The target was an OmpH family outer membrane protein from Gemmata.

Target sequence: MKRYAAYGAIGTLLLCVTGCGGPDALVKEFIANLNVYAETLEKREPKEKQQAALERIKATTEKIDRLKLSKEDQDKLFARYDAEFKRVKERVEAAQKAVAMEGADADTPDLFATFKLK

Starting nanobody, numbered sequentially along the chain: QVQLVESGGGMVQPGGSLRLSCAASGFTYGKYAESWVRRAPGKGPEWVSTIIQFFGKISYADSVKGRFTISRDNAKNTLYLQMNSLKPEDTALYYCARHNWLSTNAGDAHWGQGTQVTVSS

Structure prediction before any mutation:
């Protein structure tokens, strides 16, 4: 299987098929989920769909955290996707700004939710 | 495991300035928001400010806008709160918190021990 070759025969004995949460696969999932969220805003999808997209992003960030990568390894991992991250960040920010300027979507689920105290 | 240590508190006169620091261990760019929260004598906790470094997003409570500035030094893994034009009502124990930027649940956050700020003439 190509995934065993991508792991390198020496480094890891992870038997992984579709859906395995390897580091690069999780970052790609994170970027994909950010793009889905941006799309829900761009299309003015129902708030439930927008919120579901945010929950997928949250779930992916939790999977990445469970990898327990060192700071160095995480920095290297994310740096491999700098261009993709720049594009998706700009897309999300532009979509949120467009929705906010319309005013009609004051209840739009906010990717940047404020930390709330009970 | 994340550990957070605040410093920089003290006593100042009204109109004075202080800079709080929060040194953290264990850090990931893709996961964290960092917040300042304060607890004044006889009051419950009050949110002050949040930074989400990954998106460059910063927010403040209305009571501190224009006077306080949150920032971070990624090389030192340290969060800052620059407090200017301090008022007696800013007197409080100031905590830093690190949490998932999609979570609003304070129970899921990592908290420091707090640093005391006292503003009195």
């Amino acid at each position: 299987m190509k995934r065993y070759a991508a792991y390198g025969a020496i480094g890891t004995l992870l038997l992984c098929v579709t859906g395995c949460g390897g580091p690069d696969a999780l970052v790609k999932e994170f970027i994909a989920n950010l793009n889905v969220y941006a799309e829900t805003l761009e299309k003015r999808e129902p708030k439930e769909k927008q919120q579901a997209a945010l929950e997928r992003i949250k779930a992916t960030t939790e999977k990445i955290d469970r990898l327990k990568l060192s700071k160095e390894d995480q920095d290297k991992l994310f740096a491999r996707y700098d261009a993709e991250f720049k594009r998706v960040k700009e897309r999300v920010e532009a979509a949120q700004k467009a929705v906010a300027m319309e005013g009609a979507d004051a209840d739009t689920p906010d990717l940047f939710a404020t930390f709330k105290l009970k | 495991q994340v550990q957070l240590v605040e410093s920089g508190g003290g006593m100042v006169q009204p109109g004075g300035s202080l800079r709080l620091s929060c040194a953290a261990s264990g850090f990931t760019y893709g996961k964290y928001a960092e917040s300042w929260v304060r607890r004044a004598p006889g009051k419950g906790p009050e949110w002050v400010s949040t930074i989400i470094q990954f998106f460059g997003k910063i927010s403040y409570a209305d009571s501190v806008k224009g006077r306080f500035t949150i920032s971070r030094d990624n090389a030192k893994n340290t969060l800052y709160l620059q407090m200017n034009s301090l008022k007696p009502e800013d007197t409080a124990l100031y905590y830093c918190a690190r949490h998932n930027w999609l979570s609003t649940n304070a129970g899921d956050a990592h908290w420091g021990q707090g640093t005391q700020v006292t503003v009195s003439s």

All structures and binding outcomes described here were predicted by computation, not measured.

## Mutant 1

Lys31Gln and Ser35Thr altered the binder's CDR1, where Lys31 formed a salt bridge with target Asp65 and Ser35 grazed target Phe115. So edited, the binder was predicted to bind less strongly than its parent, the starting sequence. No reliable pose emerged, though losing the charge pair may have contributed.

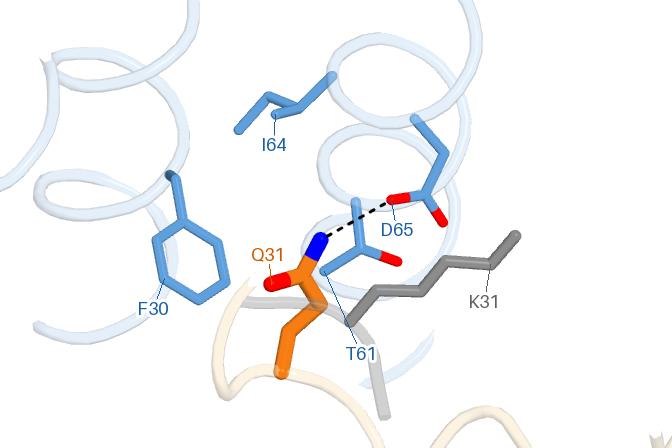
Lys31Gln, with the old side chain gray, the new one orange, and target Phe30, Thr61, Ile64 and Asp65 blue. Here and below, any dashes link polar atoms that lie close in one sampled model; some don't hold up in repeat predictions, and the text doesn't count them.

## Mutant 2

Gly30Ala and Ser35Ile changed residues with only marginal contacts. Phe54Ile replaced a ring lying against target Phe30, Phe85 and Lys89, and Leu102Asp a side chain against target Ile57, Lys58 and Leu111. Carrying these, the binder was expected to attach less firmly. Its placement was uncertain, but aspartate would plausibly be costly to bury among hydrophobic groups.

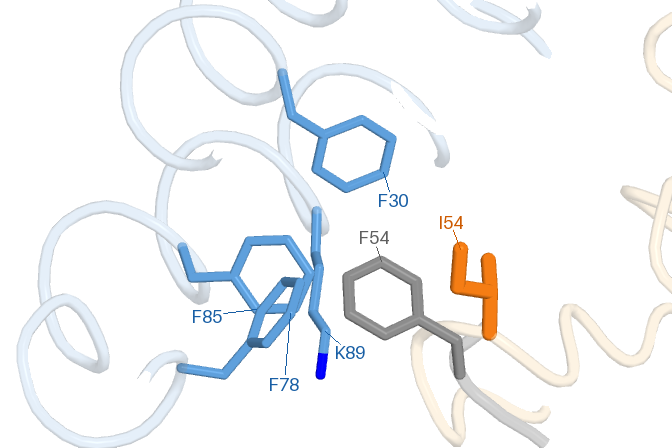
Phe54Ile beside target Phe30, Phe78, Phe85 and Lys89.

## Mutant 3

Lys57Thr, His99Leu and Asn100His replaced residues that respectively touched target Phe112, touched Phe115 and hydrogen-bonded to Thr61. Predicted binding afterwards was weaker, and the starting sequence remained the parent. Without a dependable pose, the cause stayed open.

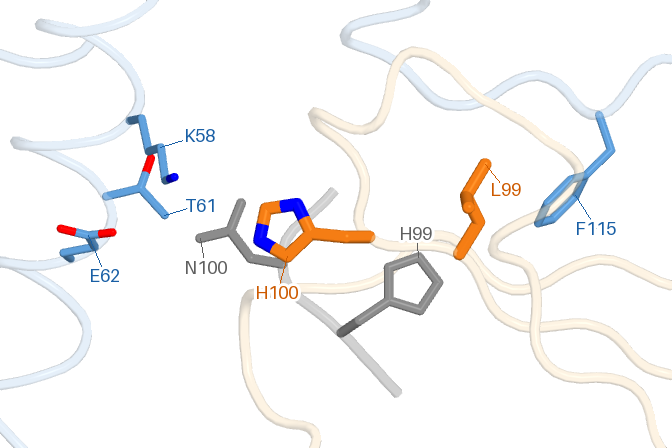
Asn100His and His99Leu with target Lys58, Thr61, Glu62 and Phe115.

## Mutant 4

This mutant combined Gly30Ile, Lys31Leu, Phe54Leu and Lys57Arg. Gly30 had scarcely reached the target, Lys31 paired with its Asp65, Phe54 met its Phe30, Phe85 and Lys89, and Lys57 lay on its Phe112. Once the binder acquired these changes, the modelled complex was more stable, and this became the parent sequence.

Ile30 now reached target Phe78, and Leu31 traded the salt bridge for target Phe30, Thr61, Ile64 and Phe78. Leu54 lost the hydrogen bond to target Lys89, while Arg57 stayed on Phe112. Covering the hydrophobic patch around Phe78 probably outweighed the losses, although no change was tested alone.

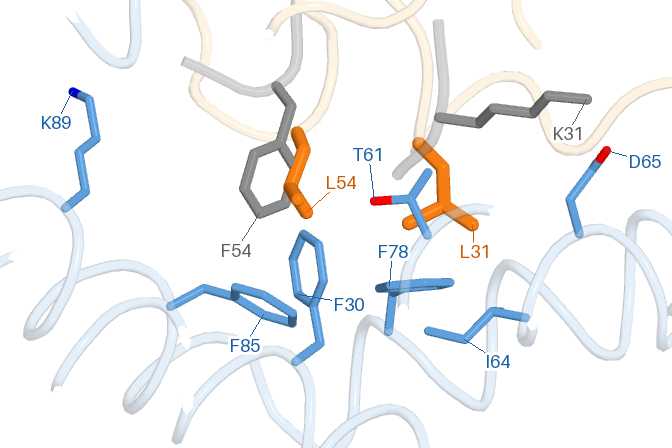
Phe54Leu and Lys31Leu among target Phe30, Asp65, Phe78, Phe85 and Lys89.

## Mutant 5

Ile30Gly removed the side chain touching target Phe78, and Phe55Leu replaced a ring resting on target Lys89 and Phe112. With this pair, the binder was computed to hold the target more loosely than the parent sequence did. No clear pose was found, but both changes reduced the nonpolar surface available for burial.

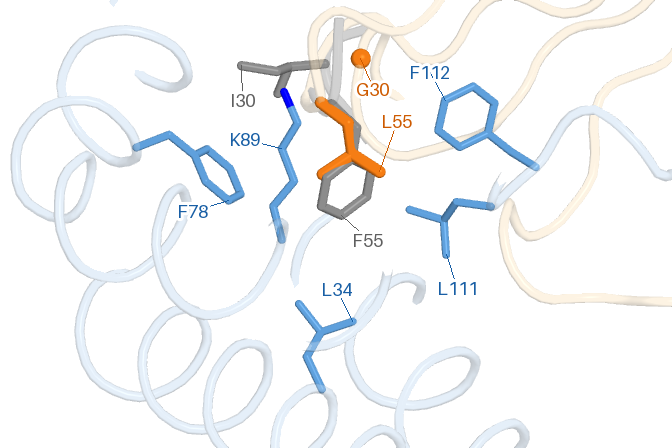
Phe55Leu and Ile30Gly near target Phe78, Lys89 and Phe112.

## Mutant 6

Thr28Glu, Ile30Leu and Asn105Tyr came together. Thr28 had hydrogen-bonded to target Asp65, Ile30 touched target Phe78, and Asn105 brushed target Phe115. Edited this way, the binder was predicted to bind far less strongly. Its contacts could not be established, though glutamate near Asp65 might have been repelled.

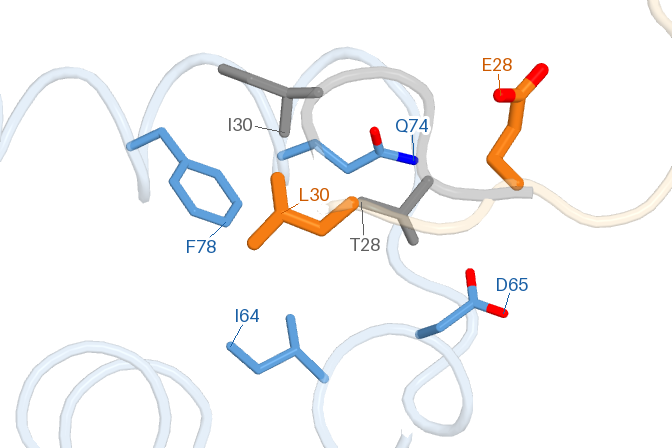
Thr28Glu and Ile30Leu laid onto the parent's pose, with target Ile64, Asp65, Gln74 and Phe78.

## Mutant 7

Leu31Lys and Leu54Phe restored two starting residues. Leu31 had contacted target Phe30, Thr61, Ile64 and Phe78, and the binder's Leu54 target Phe30 and Phe85. Carrying both changes, the binder was expected to attach far more firmly. It became the parent sequence, retaining Ile30 and Arg57.

Lys31 formed salt bridges with target Glu62 and Asp65, and Phe54 regained its packing and backbone hydrogen bond with target Lys89. Binder Tyr29 and Ile30 covered target Phe78. CDR1 thus seemed to satisfy the hydrophobic patch and the neighbouring acids at once, although the two changes shared the credit.

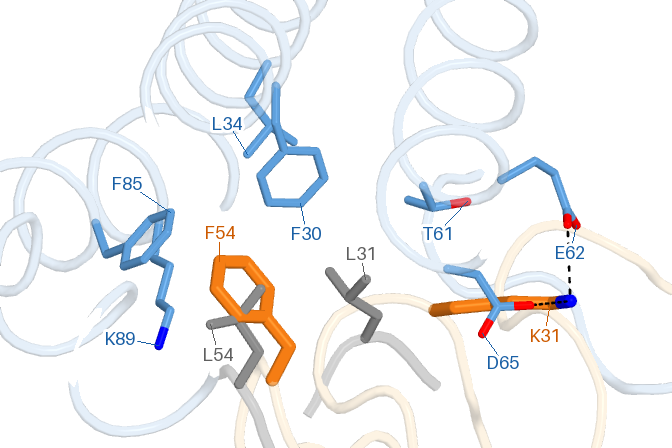
Leu31Lys and Leu54Phe with target Phe30, Glu62, Asp65, Phe85 and Lys89.

## Mutant 8

The changes were Thr28Ser, Ser35Asp and Ile52Leu. Thr28 had hydrogen-bonded to target Asp65, Ser35 skimmed target Phe115, and Ile52 rested on target Phe112. Computed binding afterwards was far weaker.

Leu52 kept its contact, but Ser28 hardly reached Asp65, Asp35 pressed against Phe115, and binder Asn100 lost target Lys58 and Glu62. Placing a carboxylate against a nonpolar ring was one likely cost.

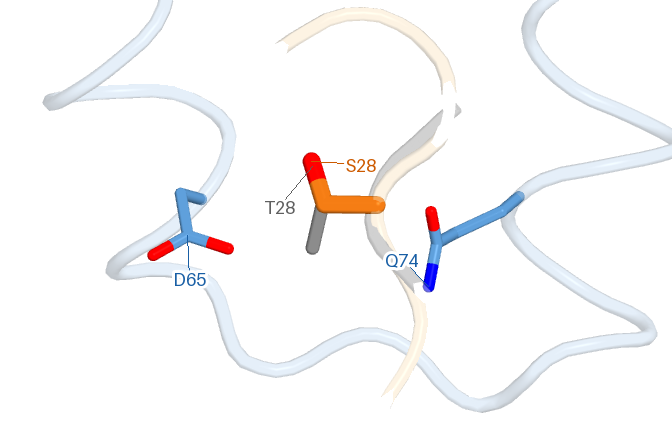
Thr28Ser beside target Asp65 and Gln74.

## Mutant 9

Ile30Gly, Phe54Leu and Trp101Val shrank side chains surrounding target Phe30, of which Trp101 also touched target Ile57 and Leu111. With these acquired, the complex was predicted to be far less stable. The pose was unresolved, but the smaller residues probably left the hydrophobic centre underfilled.

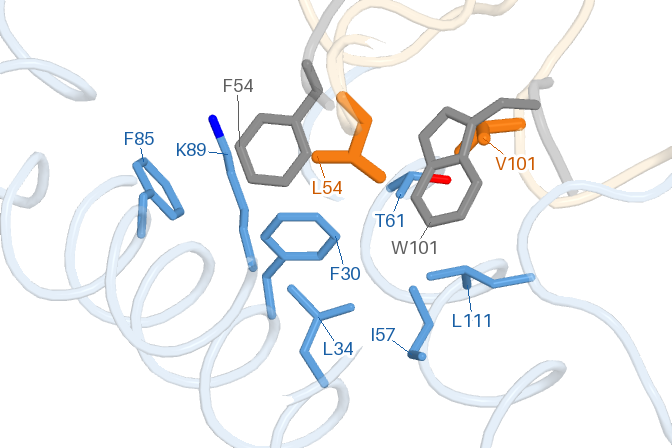
Phe54Leu and Trp101Val laid onto the parent's pose, with target Phe30, Ile57, Phe85 and Leu111.

## Mutant 10

Phe55Tyr, Ala97Gln and Leu102Gln each added a polar group. Phe55 had met target Lys89, Leu111 and Phe112, Ala97 grazed target Phe115, and Leu102 lay against target Ile57, Lys58 and Leu111. This binder was modelled as binding far more loosely. It could not be placed reliably, though polar groups may have suited the surface around Leu111 poorly.

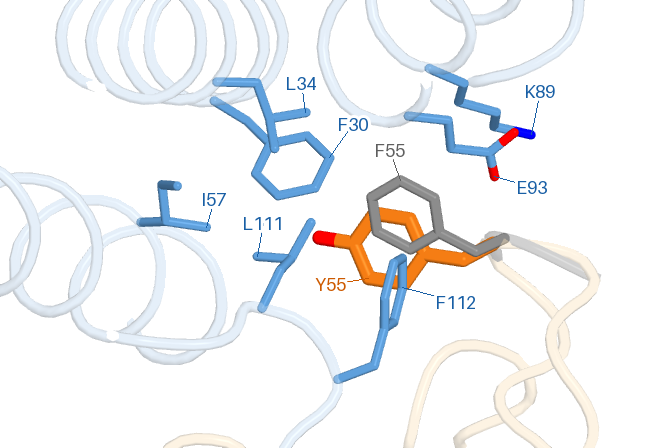
Phe55Tyr laid onto the parent's pose, with target Lys89, Glu93, Leu111 and Phe112.

## Mutant 11

Lys31Arg changed the partner of target Glu62 and Asp65, Trp101Met the ring on target Phe30, Ile57 and Leu111, and Ala106Met a small residue against target Phe115 and Leu117. So changed, the binder was expected to bind far less strongly. No trustworthy pose resulted. Methionine may have been too slender to replace tryptophan, or too bulky to replace alanine.

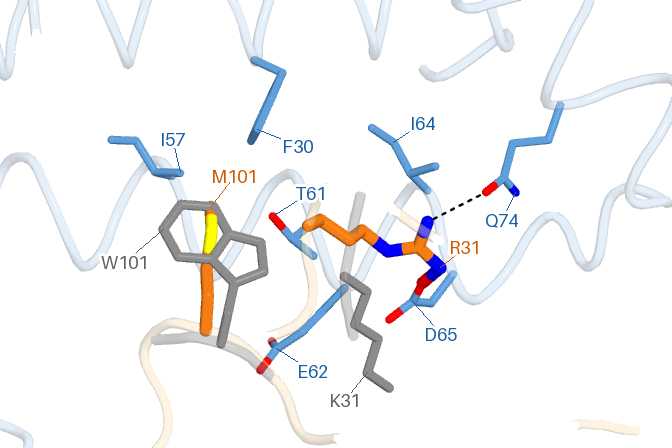
Lys31Arg and Trp101Met near target Phe30, Ile57, Glu62 and Asp65.

## Mutant 12

Ile30Val shortened a side chain touching target Phe30, Thr61, Ile64 and Phe78. Asn100Arg replaced one that lay on target Lys58 and hydrogen-bonded to Thr61 and Glu62. Carrying both, the binder was predicted to attach far less firmly. Its geometry was uncertain, leaving thinner packing and repulsion from Lys58 as possibilities.

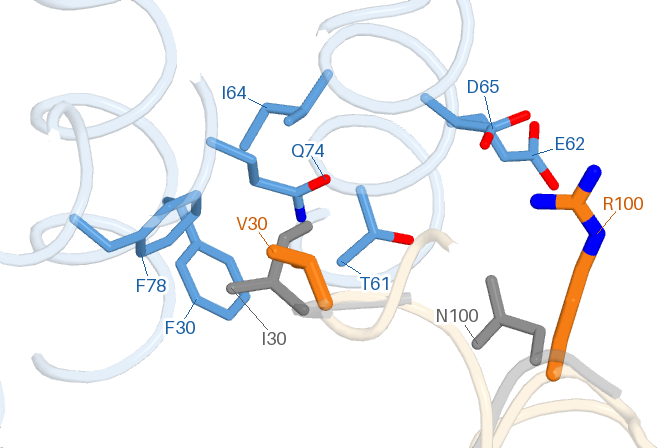
Ile30Val and Asn100Arg with target Thr61, Glu62, Ile64 and Phe78.

## Mutant 13

Phe55Asn and Arg57Leu replaced residues on target Phe112, Ala97Gly one just reaching target Phe115, and Asn100Phe the hydrogen-bond partner of target Thr61 and Glu62. Modelled binding afterwards was far weaker. No pose was convincing, but phenylalanine could not have supplied asparagine's side-chain hydrogen bonds, and losing the ring at position 55 may also have mattered.

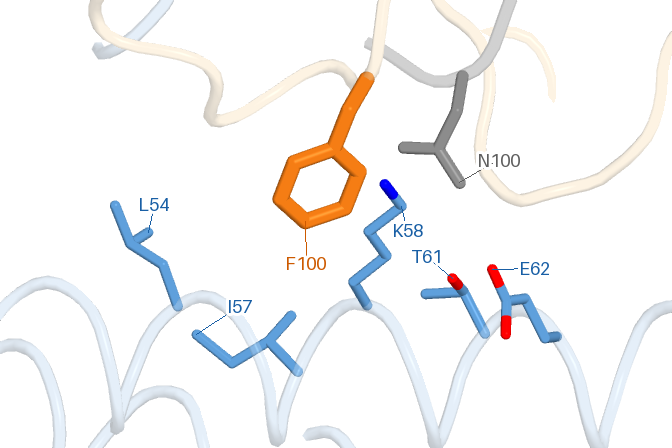
Asn100Phe beside target Lys58, Thr61 and Glu62.

## Mutant 14

Thr28Ile removed a hydroxyl bonded to target Asp65, while Ile30Gly and Phe54Leu trimmed residues against target Phe78 and Phe85, respectively. With these changes, the complex was computed to be far less stable. The new contacts were unknown, but the pair shared with mutant 9 again suggested lost hydrophobic packing.

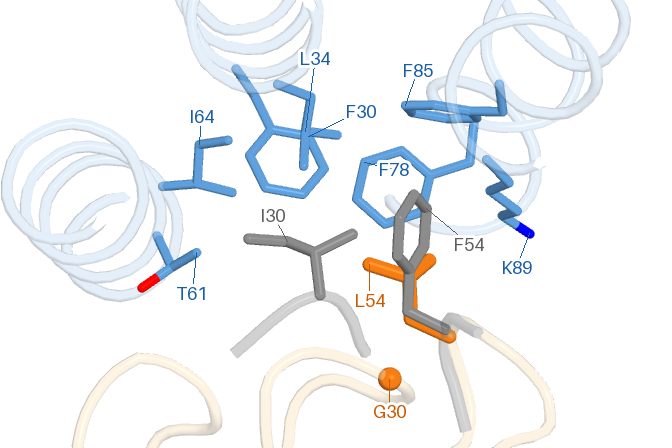
Phe54Leu and Ile30Gly laid onto the parent's pose, with target Phe30, Phe78 and Phe85.

## Mutant 15

This mutant carried Ile30Tyr, Asn100His and Leu102Ile. Ile30 had occupied the target's Phe78 patch, Asn100 bonded to its Thr61 and Glu62, and Leu102 touched its Ile57, Lys58 and Leu111. The binder was predicted to bind more tightly and became the parent sequence.

Tyr30 kept the patch, reached target Gln74 and hydrogen-bonded to the backbone of Asp65, a residue that binder Thr28 released. His100 retained the bond to target Thr61, and Ile102 exchanged target Leu111 for target Leu54. Tyrosine plausibly helped by combining packing with a polar anchor, but its effect was not isolated.

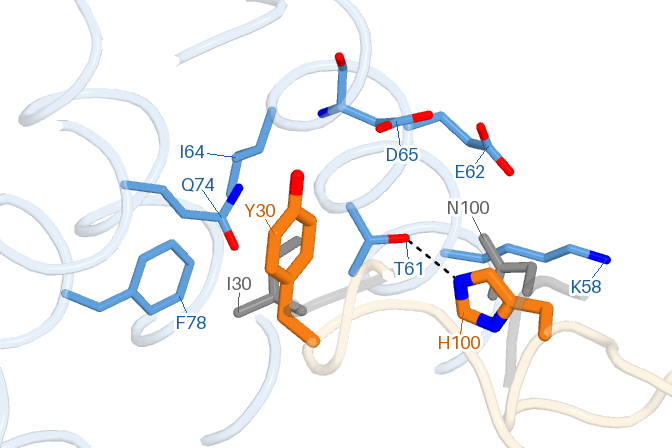
Ile30Tyr and Asn100His with target Lys58, Thr61, Asp65, Gln74 and Phe78.

## Mutant 16

Trp101Leu replaced the ring against target Phe30, Ile57 and Phe112, and Ser103Leu a residue paired backbone to backbone with Phe112. Thus edited, the binder was expected to bind far less strongly than the new parent sequence.

Leu101 packed only against target Leu111, Leu103 lacked the backbone bond, and binder Lys31 lost target Glu62. Leucine probably could not fill tryptophan's space, though either change might have shifted CDR3.

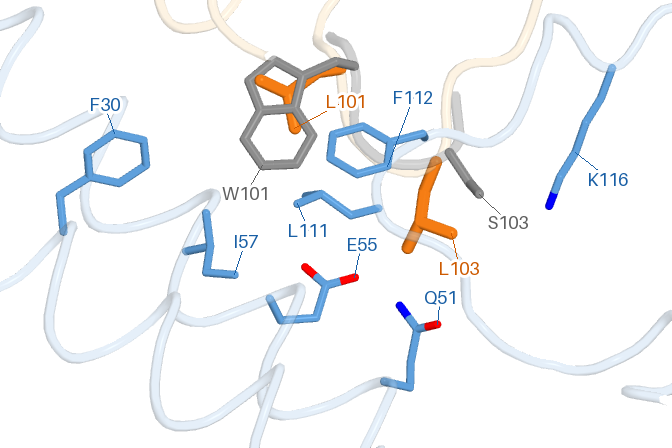
Trp101Leu and Ser103Leu near target Phe30, Ile57, Leu111, Phe112 and Lys116.

## Mutant 17

Tyr29Asn and Tyr30Phe altered rings on target Phe78. Arg57Gly removed a side chain that by now formed salt bridges with target Glu93 and Asp110, and Ser103Arg changed the backbone partner of target Phe112. Carrying these, the binder was predicted to attach far less firmly.

The binder's Phe30 kept its packing but lacked the bond to target Asp65. Asn29 and Arg103 made only glancing contacts, and Gly57 no lasting ones. Lost polar anchors and reduced cover of Phe78 probably both contributed.

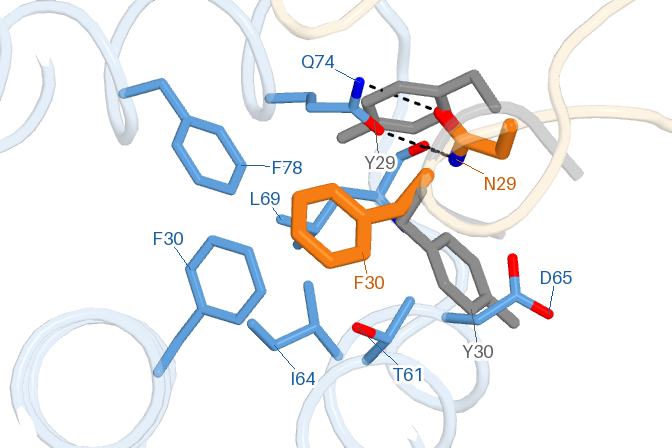
Tyr30Phe and Tyr29Asn, with the parent laid onto the new pose, beside target Asp65, Gln74 and Phe78.

## Mutant 18

His100Ser shortened a residue that lay on target Lys58 and hydrogen-bonded to Thr61, while Asn105Pro replaced one brushing target Phe115 and Lys116. Computed binding afterwards was far weaker.

Neither new residue held a steady contact, and binder Thr104 lost its backbone bond to target Lys116. Serine was probably too short to reach Thr61, and proline may have distorted the adjacent backbone pairing.

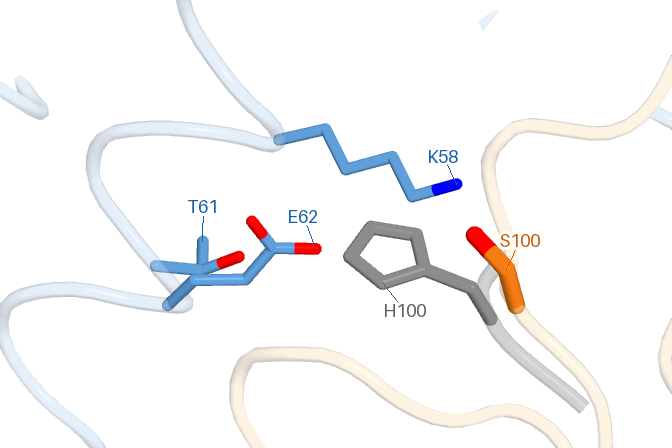
His100Ser beside target Lys58, Thr61 and Glu62.

## What the predictions favored

Mutant 15 was the best design overall, differing from the start by Gly30Tyr, Lys57Arg, Asn100His and Leu102Ile. It was predicted to bind far more strongly than the start, with moderate confidence in its interface.

Final sequence: QVQLVESGGGMVQPGGSLRLSCAASGFTYYKYAESWVRRAPGKGPEWVSTIIQFFGRISYADSVKGRFTISRDNAKNTLYLQMNSLKPEDTALYYCARHHWISTNAGDAHWGQGTQVTVSS

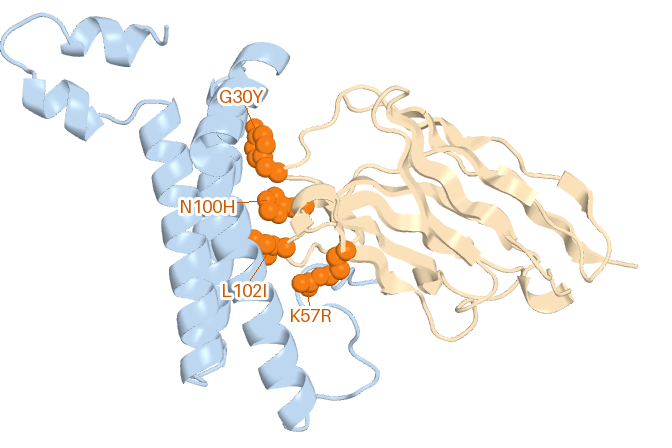
The final complex, with the target pale blue, the binder pale orange and side chains differing from the start as orange spheres.

Because changes always came in groups, preferences at single positions were inferences. The predictions favored large aromatic binder residues around target Phe30, namely Tyr30, Phe54 and Trp101, flanked by Tyr29 on target Phe78, Phe55 on target Phe112 and a branched hydrophobic residue at 102 on target Ile57.

Around this centre they favored matched polar groups: Lys31 facing target Glu62 and Asp65, Arg57 facing target Glu93 and Asp110, and histidine or asparagine at 100 reaching target Thr61. Binder residues 103, 104 and 106 paired with the target's backbone between Phe112 and Lys116, while nonpolar framework residues covered its Phe115 and Leu117.

The predictions argued against shrinking the aromatic residues, putting charged or amide side chains on hydrophobic patches, removing the salt bridges without compensating packing, and introducing proline where CDR3 followed the target's backbone.